Side-chain swaps in a minibinder against microsomal glutathione S-transferase 1

The surface that the binder covered was mostly helical, running from a hydrophobic stretch of leucines and phenylalanines to a charged patch rich in arginine. It belonged to microsomal glutathione S-transferase 1 from Nematocera, and the binder was a 92-residue minibinder. All structures and changes in binding described here were computed, and none was measured.

Target sequence: MSKLFQELFNDNEVFRVYALCTGITVGKILIMSPLTSILRLKNGTFANEEDVKKFSKADKVKFGDESVERVRRAHRNDLENCLPLMTIGFLYVLTEPEPSLAVNVIRAGAAARVIHTIAYLNGWQPLRFLSFLVGGGVTAYMSFKVIMFFK

Starting binder: DQEERQREKQEKKIKLALLVILGIGAFYYWELYILLEDEVQDVQQRIKQAEEEGEDEEEIKKLKEKKKQLEEEKEESKNKLEITLKLIKKII

Modelled complex:
Amino acid sequence: MSKLFQELFNDNEVFRVYALCTGITVGKILIMSPLTSILRLKNGTFANEEDVKKFSKADKVKFGDESVERVRRAHRNDLENCLPLMTIGFLYVLTEPEPSLAVNVIRAGAAARVIHTIAYLNGWQPLRFLSFLVGGGVTAYMSFKVIMFFK
Amino acid sequence: DQEERQREKQEKKIKLALLVILGIGAFYYWELYILLEDEVQDVQQRIKQAEEEGEDEEEIKKLKEKKKQLEEEKEESKNKLEITLKLIKKII
């Protein structure tokens, strides 16, 4: 950790939690693209000559396309929702909020996005919807706090 | 002077904040570019398959229009990434 980082953030618990949660969120998003590639490779293996004779009808195309499409939708959802979360989260940290509440707000946002991805990829619709609401709620709350601090 | 030292500390915090926000933006546009490139390639394969199987010309036209739209979005993401990286360089 650079000397500048240590001097500016060493005693800031809220920033340390934000950095960890953002690192986890970024890591999760980075996995989405390799996951898509892996699924395409599986579908390609399914299309070798022996499997083509078995699955020469629409079932092959429908099966492979649906798997890849789901991961792509989850990846796009991450880009649409995690960007606002990470961006406003950093600004929220800069407002020096009360640490005990702020730490839990930030953790809830990151946890909600992790749960959302798991629920999305597994088709667990109620959990997907609930986790989306929690993540969006955290983002909205932090946005409100930033606006009120700088008004 | 203690007031000057405080001013310099705040300026460093503002500079760091700008770099973090721009870094998040760069990450977003890079990931979006990758996602859109993947989608473009998928649609291109669908077009090739549709043409080989003699599917309806209206369906092929819809796929080609979708590909064109995705390619435009991809190029826009790339341009925004380049602008963002240029701004990061200027601040550093």
């Amino acid at each position: 950790m650079s000397k500048l980082f240590q001097e500016l953030f060493n005693d800031n618990e809220v920033f340390r939690v934000y950095a960890l949660c953002t690192g986890i969120t970024v890591g999760k998003i980075l996995i989405m693209s390799p996951l898509t590639s892996i699924l395409r490779l599986k579908n390609g293996t399914f299309a070798n000559e022996e499997d083509v004779k078995k699955f020469s009808k629409a079932d092959k195309v429908k099966f492979g396309d649906e798997s890849v499409e789901r991961v792509r939708r989850a990846h796009r959802n991450d880009l649409e929702n995690c960007l606002p979360l990470m961006t406003i989260g950093f600004l929220y940290v800069l407002t020096e909020p009360e640490p005990s509440l702020a730490v839990n707000v930030i953790r809830a946002g990151a946890a909600a996005r992790v749960i959302h991805t798991i629920a999305y990829l597994n088709g667990w619709q109620p959990l997907r919807f609930l986790s989306f609401l929690v993540g969006g709620g955290v983002t909205a709350y932090m946005s409100f706090k930033v606006i009120m601090f700088f008004k | 002077d203690q007031e000057e030292r405080q001013r310099e500390k705040q300026e460093k915090k503002i500079k760091l904040a700008l770099l973090v926000i721009l870094g998040i933006g760069a990450f977003y546009y890079w990931e979006l570019y990758i996602l859109l490139e993947d989608e473009v390639q998928d649609v291109q394969q669908r077009i090739k398959q549709a043409e080989e199987e003699g599917e309806d010309e209206e369906e092929i036209k819809k796929l080609k229009e979708k590909k064109k739209q995705l390619e435009e979005e991809k190029e826009e993401s790339k341009n925004k990434l380049e602008i963002t990286l240029k701004l990061i360089k200027k601040i550093i």

The binder's first helix made the contacts. Its L16, V20, I24, F27 and Y28 lay along the hydrophobic stretch, E31 hydrogen-bonded to target H75, and D38, E39 and D42 faced target R40, R72 and R76. Each candidate was made from the reference, the best design so far, and compared with it. Swaps always refer to binder residues.

With I21->Y/Y28->W, the complex was predicted to form less readily. I21 had only grazed target T87, whereas the tyrosine hydrogen-bonded to its backbone and leaned on T87 and F90. W28 kept the old tyrosine's contacts with target L79 and L83. These contacts did not explain the loss.

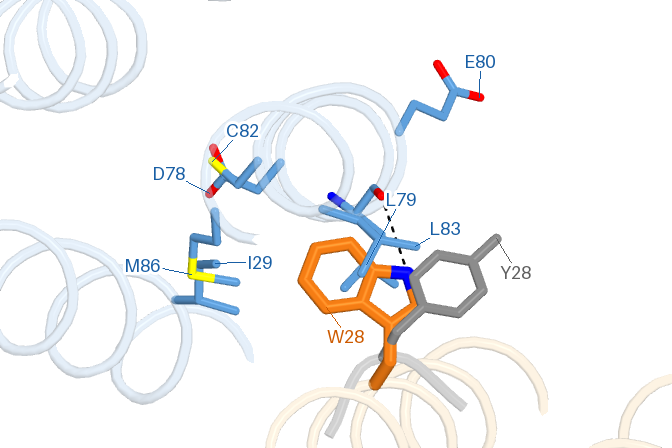
Y28->W near target L79, L83 and M86, with the old side chain gray, the new one orange and target residues blue. The close-ups each come from a single predicted structure, whose polar contacts are dashed; only those that persist from model to model count as bonds in the text.

Predicted affinity after L32->N/D42->R was reduced. Position 32 traded a hydrophobic contact with target L79 for a hydrogen bond to R76. D42 had formed salt bridges with target R40 and R72, and the arginine now put positive charge beside both. Repulsion plausibly outweighed its new salt bridge with target E69.

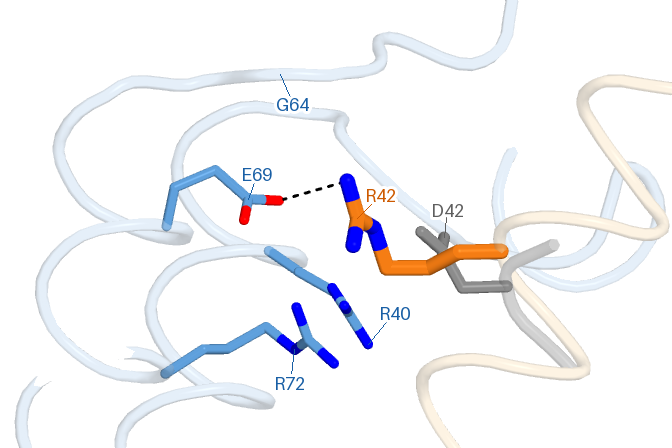
D42->R with target R40, E69 and R72.

The K12->F/E31->W variant was modelled as binding far more weakly than the reference. No reliable placement on the target emerged, so the new contacts were unknown. K12 had only brushed target L4, but E31 had fitted against I29 and L79 while bonding to H75, a site where tryptophan may have been too bulky.

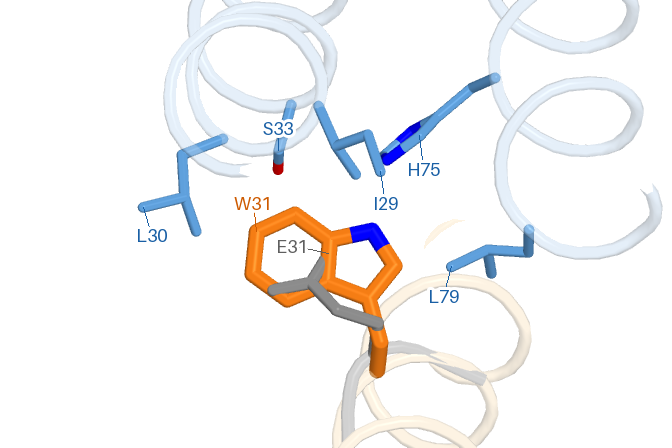
E31->W with target I29, H75 and L79.

I21->T/F27->T was expected to weaken the complex greatly. T21 lost the isoleucine's faint contact with target T87. The F27 ring had covered target V26, I29 and L30, while threonine scarcely reached V26. Uncovering that hydrophobic patch was the likelier cause, although the swaps were not separated.

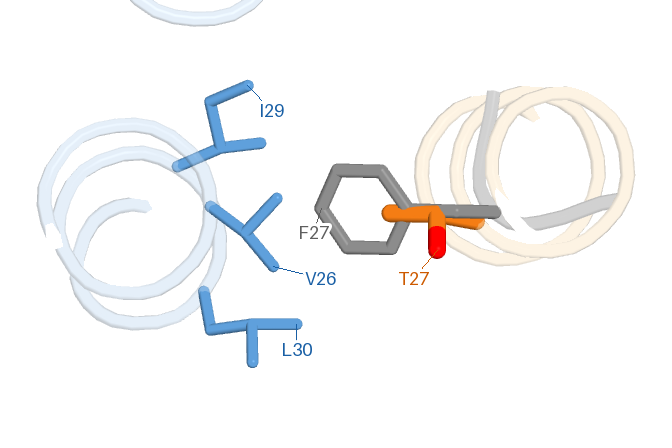
F27->T with target V26, I29 and L30.

Applied to this binder, L32->F/L36->Y was predicted to be highly detrimental. F32 kept the leucine's contact with target L79 and added R76, while position 36 only skimmed R76 before and after. Nothing in these contacts accounted for so large a drop.

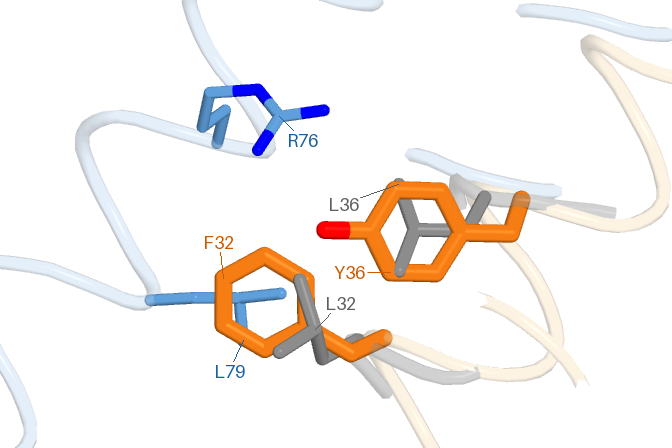
L32->F/L36->Y with target R76 and L79.

When the binder carried A17->P/Y28->L, its complex was computed to form less readily. P17 sat closer to target F90 and L94 than alanine had, and L28 added M86 to the tyrosine's L79 and L83. However, the binder shifted, parting its L16 from target F5 and its E39 from target R76. Proline lacks a backbone amide hydrogen and may have distorted the helix.

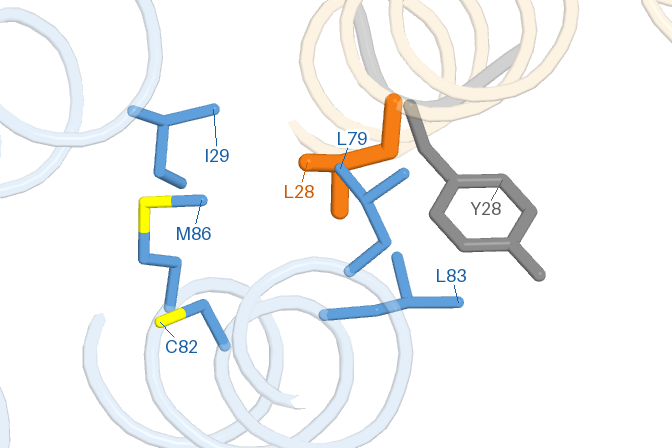
Y28->L with target L79, L83 and M86.

Modelled affinity after V20->F/E39->Y was about unchanged. F20 kept the valine's contact with target F90 and also reached Y18. Y39 stayed against target R72 and exchanged the salt bridge with R76 for a hydrogen bond to E69. Binder E73 paired with R76 instead, perhaps compensating.

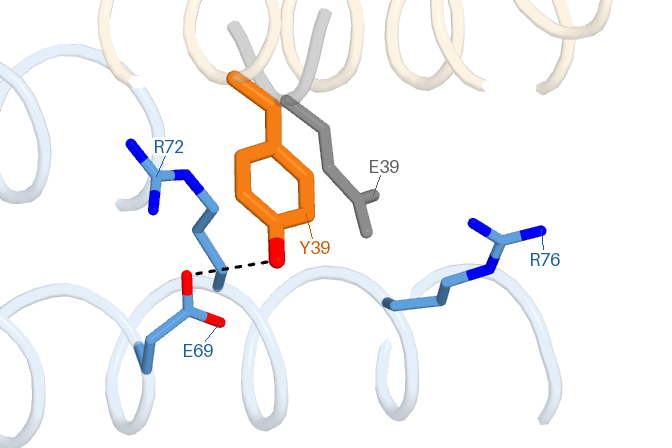
E39->Y with target E69, R72 and R76.

Set against the reference, the L32->M/R46->H variant was predicted to bind tighter. Methionine rested on target L79 as leucine had. R46 had hardly met target D65, whereas histidine hydrogen-bonded to it and lay against V61. Binder I24 also gained target T87, while binder E39 lost its bridge to R76. A closer fit at position 46 may have helped, but neither swap was tested alone. Both were carried forward in the new reference.

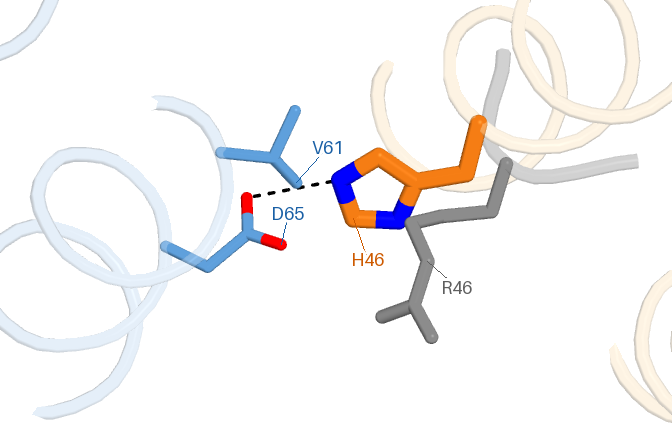
R46->H with target V61 and D65.

K12->E/I21->A was expected to leave the complex about as stable. In the new reference, K12 lay against target L4 and I21 against T87, and both contacts faded with the swaps. The bond from binder H46 to target D65 also vanished. Either these contacts mattered little or gains elsewhere, such as binder K13 meeting target L4, offset them.

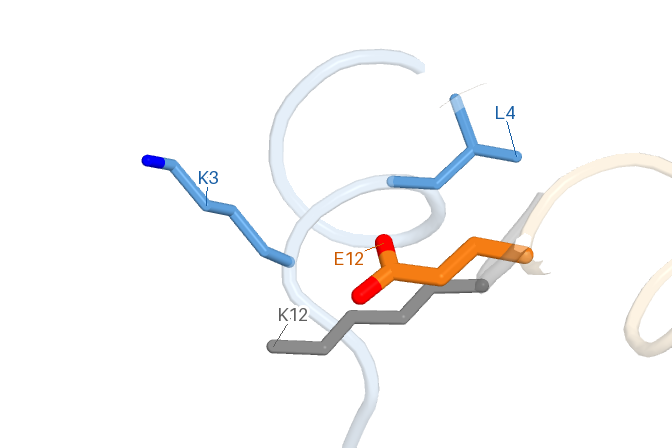
K12->E with target K3 and L4.

For this binder, E31->A/D38->G was predicted to be very harmful to binding. Alanine still touched target L79 but gave up I29 and the hydrogen bond to H75. Glycine removed the salt bridges to target R40 and R72, and it also tends to loosen helices. Either swap could have caused the damage.

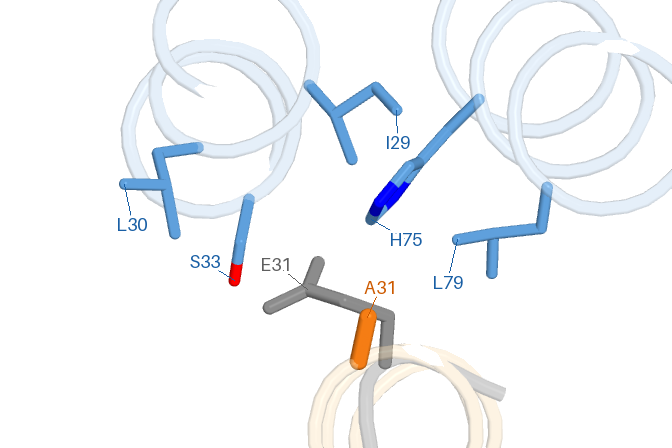
E31->A with target I29, H75 and L79.

Once the binder underwent D42->F/Q49->M, the modelled complex formed less readily. F42 lay against target R40 and F63 but could not replace the aspartate's salt bridge with R72, and binder H46 lost target D65. Position 49 remained at the fringe of target V61. The missing charge seemed the more likely cause.

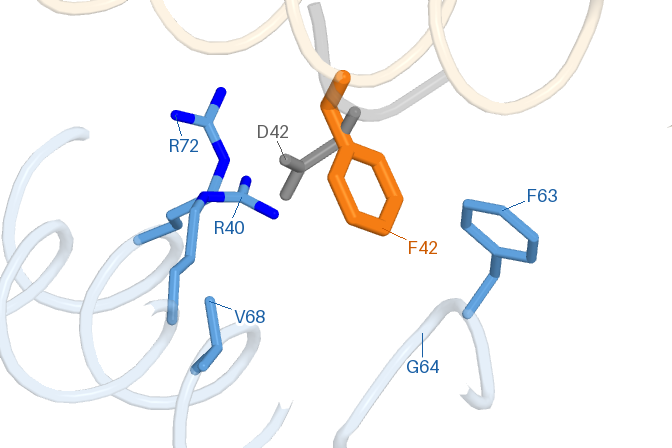
D42->F with target R40, F63 and R72.

Computed affinity after L16->V/E31->Q stayed about the same. The shorter V16 kept target F9 and let go of F5. Glutamine preserved the glutamate's contacts with target I29 and L79 and its hydrogen bond to H75. This suggested that shape and hydrogen bonding mattered more than charge at position 31.

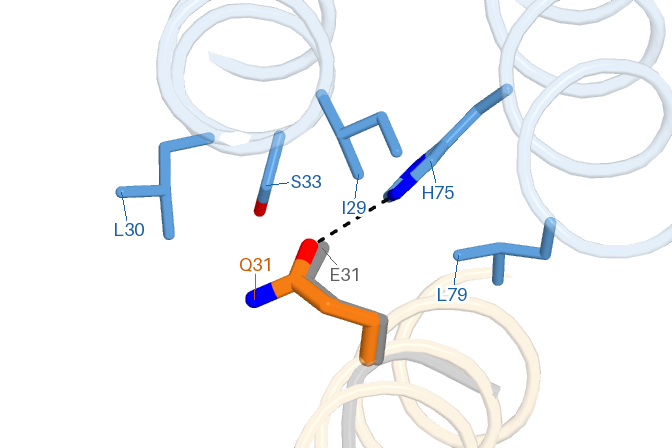
E31->Q with target I29, H75 and L79.

The D42->E/Q49->Y variant and the reference were predicted to bind about equally. E42 kept the bridge to target R72, added one to R40 and hydrogen-bonded to the G64 backbone. Y49 spread over target K60, V61 and F63, where glutamine had made only glancing contact. Binder H46 meanwhile moved from target D65 to F63, and the additions brought no net gain.

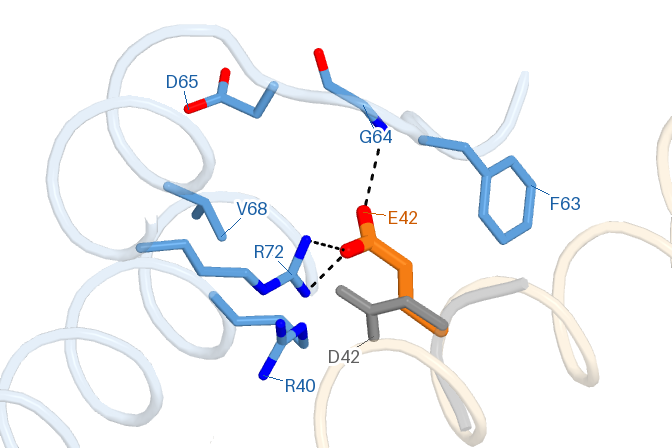
D42->E with target R40, G64 and R72.

I34->N/D42->T was expected to weaken the complex. N34 lost the isoleucine's slight contact with target S33. T42 hydrogen-bonded to target R40 but had no salt bridge with R72, and binder H46 again left target D65. Together with the arginine and phenylalanine candidates, this pointed to a preference for an acid at position 42.

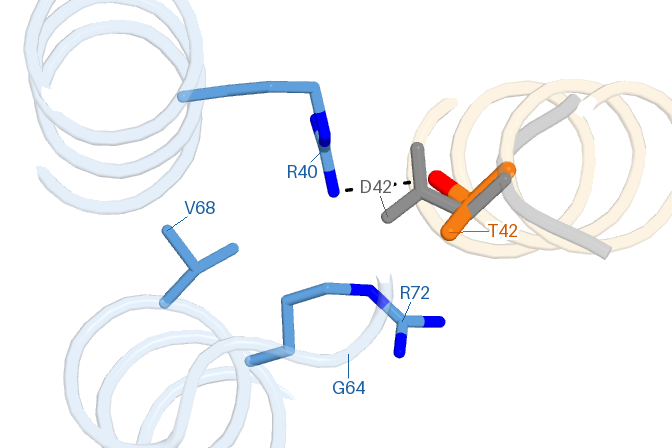
D42->T with target R40 and R72.

Introduced into the reference, A17->S/G25->F was predicted to be beneficial for binding. Serine met target F90 as alanine had. G25 had scarcely reached target L83, whereas the new ring covered L83 and T87. Filling that gap was a plausible source of the gain, and phenylalanine also suits a helix better than glycine, although the serine's share was unknown. This candidate became the reference, with both swaps retained.

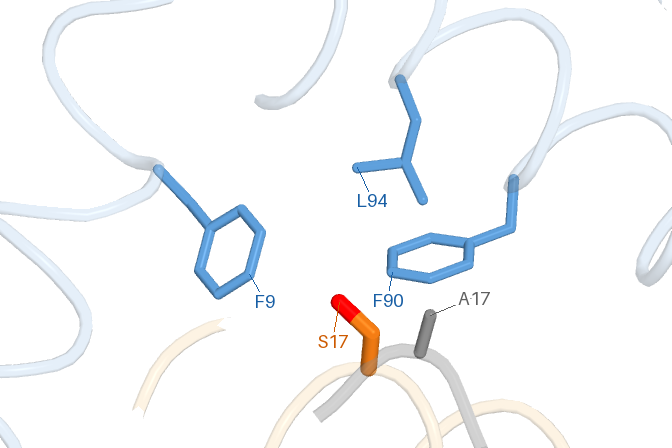
A17->S with target F9, F90 and L94.

With V20->I/E39->M, the complex was computed to form about as readily. Isoleucine added target F9 to the valine's contact with F90, while methionine largely withdrew from target R72, where glutamate had rested. As in the V20->F/E39->Y candidate, position 20 seemed to accept a larger hydrophobic residue, and the acid at 39 appeared dispensable.

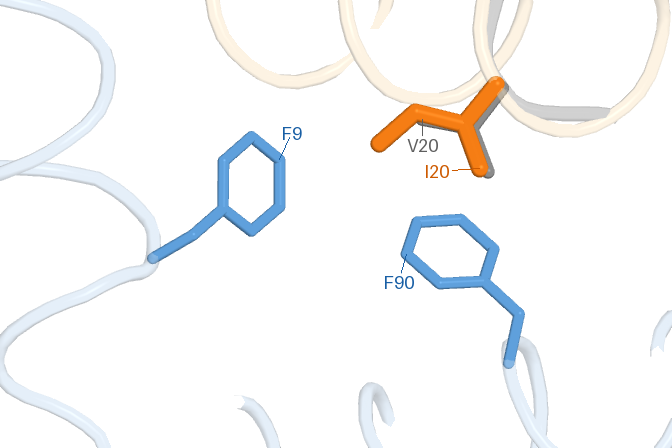
V20->I with target F9 and F90.

Predicted affinity after E31->Q/Q49->Y was essentially unchanged. Q31 again reproduced the glutamate's contacts with target I29, H75 and L79. Y49 left the glutamine's loose position near target K60 and V61 to meet K53 and hydrogen-bond to the K57 backbone. These partners differed from the earlier tyrosine's, suggesting that it had no well-defined site.

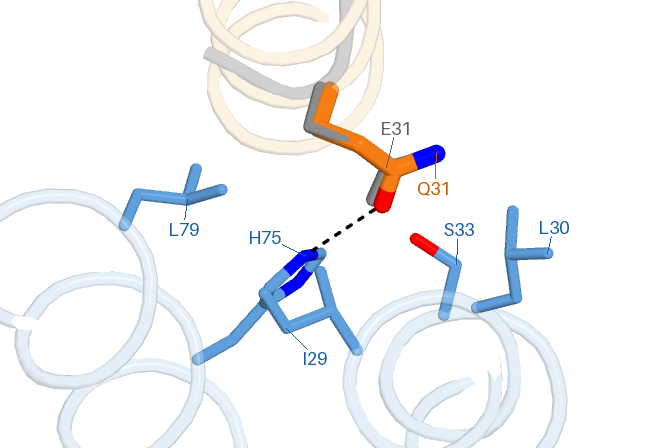
E31->Q with target I29, H75 and L79.

Compared with the reference, the D42->E/Q45->L variant was modelled as binding about the same. E42 kept the salt bridges to target R40 and R72, though it came near the like-charged E69. Q45 had lacked a stable partner, and leucine reached target N48, E49 and F63. Added contact at this end of the helix again gave no clear benefit.

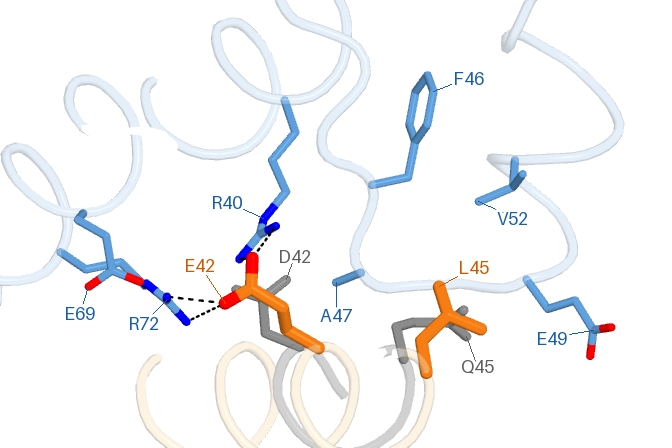
D42->E/Q45->L with target R40, E49, E69 and R72.

The best design overall therefore carried A17->S/G25->F/L32->M/R46->H. It was predicted to bind better than the starting binder, and its interface was modelled with confidence. H46 made no steady contact in that final model, which left its role uncertain.

Final binder: DQEERQREKQEKKIKLSLLVILGIFAFYYWEMYILLEDEVQDVQQHIKQAEEEGEDEEEIKKLKEKKKQLEEEKEESKNKLEITLKLIKKII

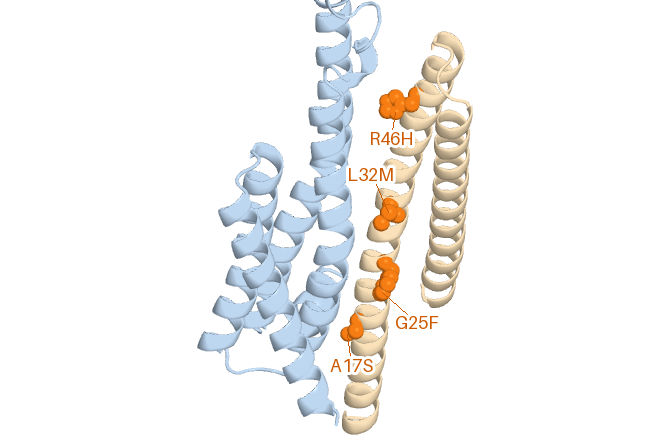
The whole final complex, with the target pale blue, the binder pale orange and side chains that differ from the start as orange spheres.

The predictions favored a continuous hydrophobic face on the binder's first helix: nonpolar residues at 16 and 20 for target F9 and F90, I24 and F25 over target L83, M86 and T87, a large ring at 27 for target V26, I29 and L30, and Y28 and M32 beside target L79. At position 31 they favored glutamate or glutamine, able to lie against target I29 and L79 while bonding to H75. Target R40 and R72 appeared best matched by aspartate at 38 and either acid at 42. Positions 12, 39, 45 and 49 seemed more tolerant.

Because swaps came in pairs, the cautions remained inferences. The predictions disfavored candidates that shrank F27, put alanine or tryptophan at 31, placed aromatics at 32 and 36, introduced proline at 17, or removed the negative charge at 38 or 42.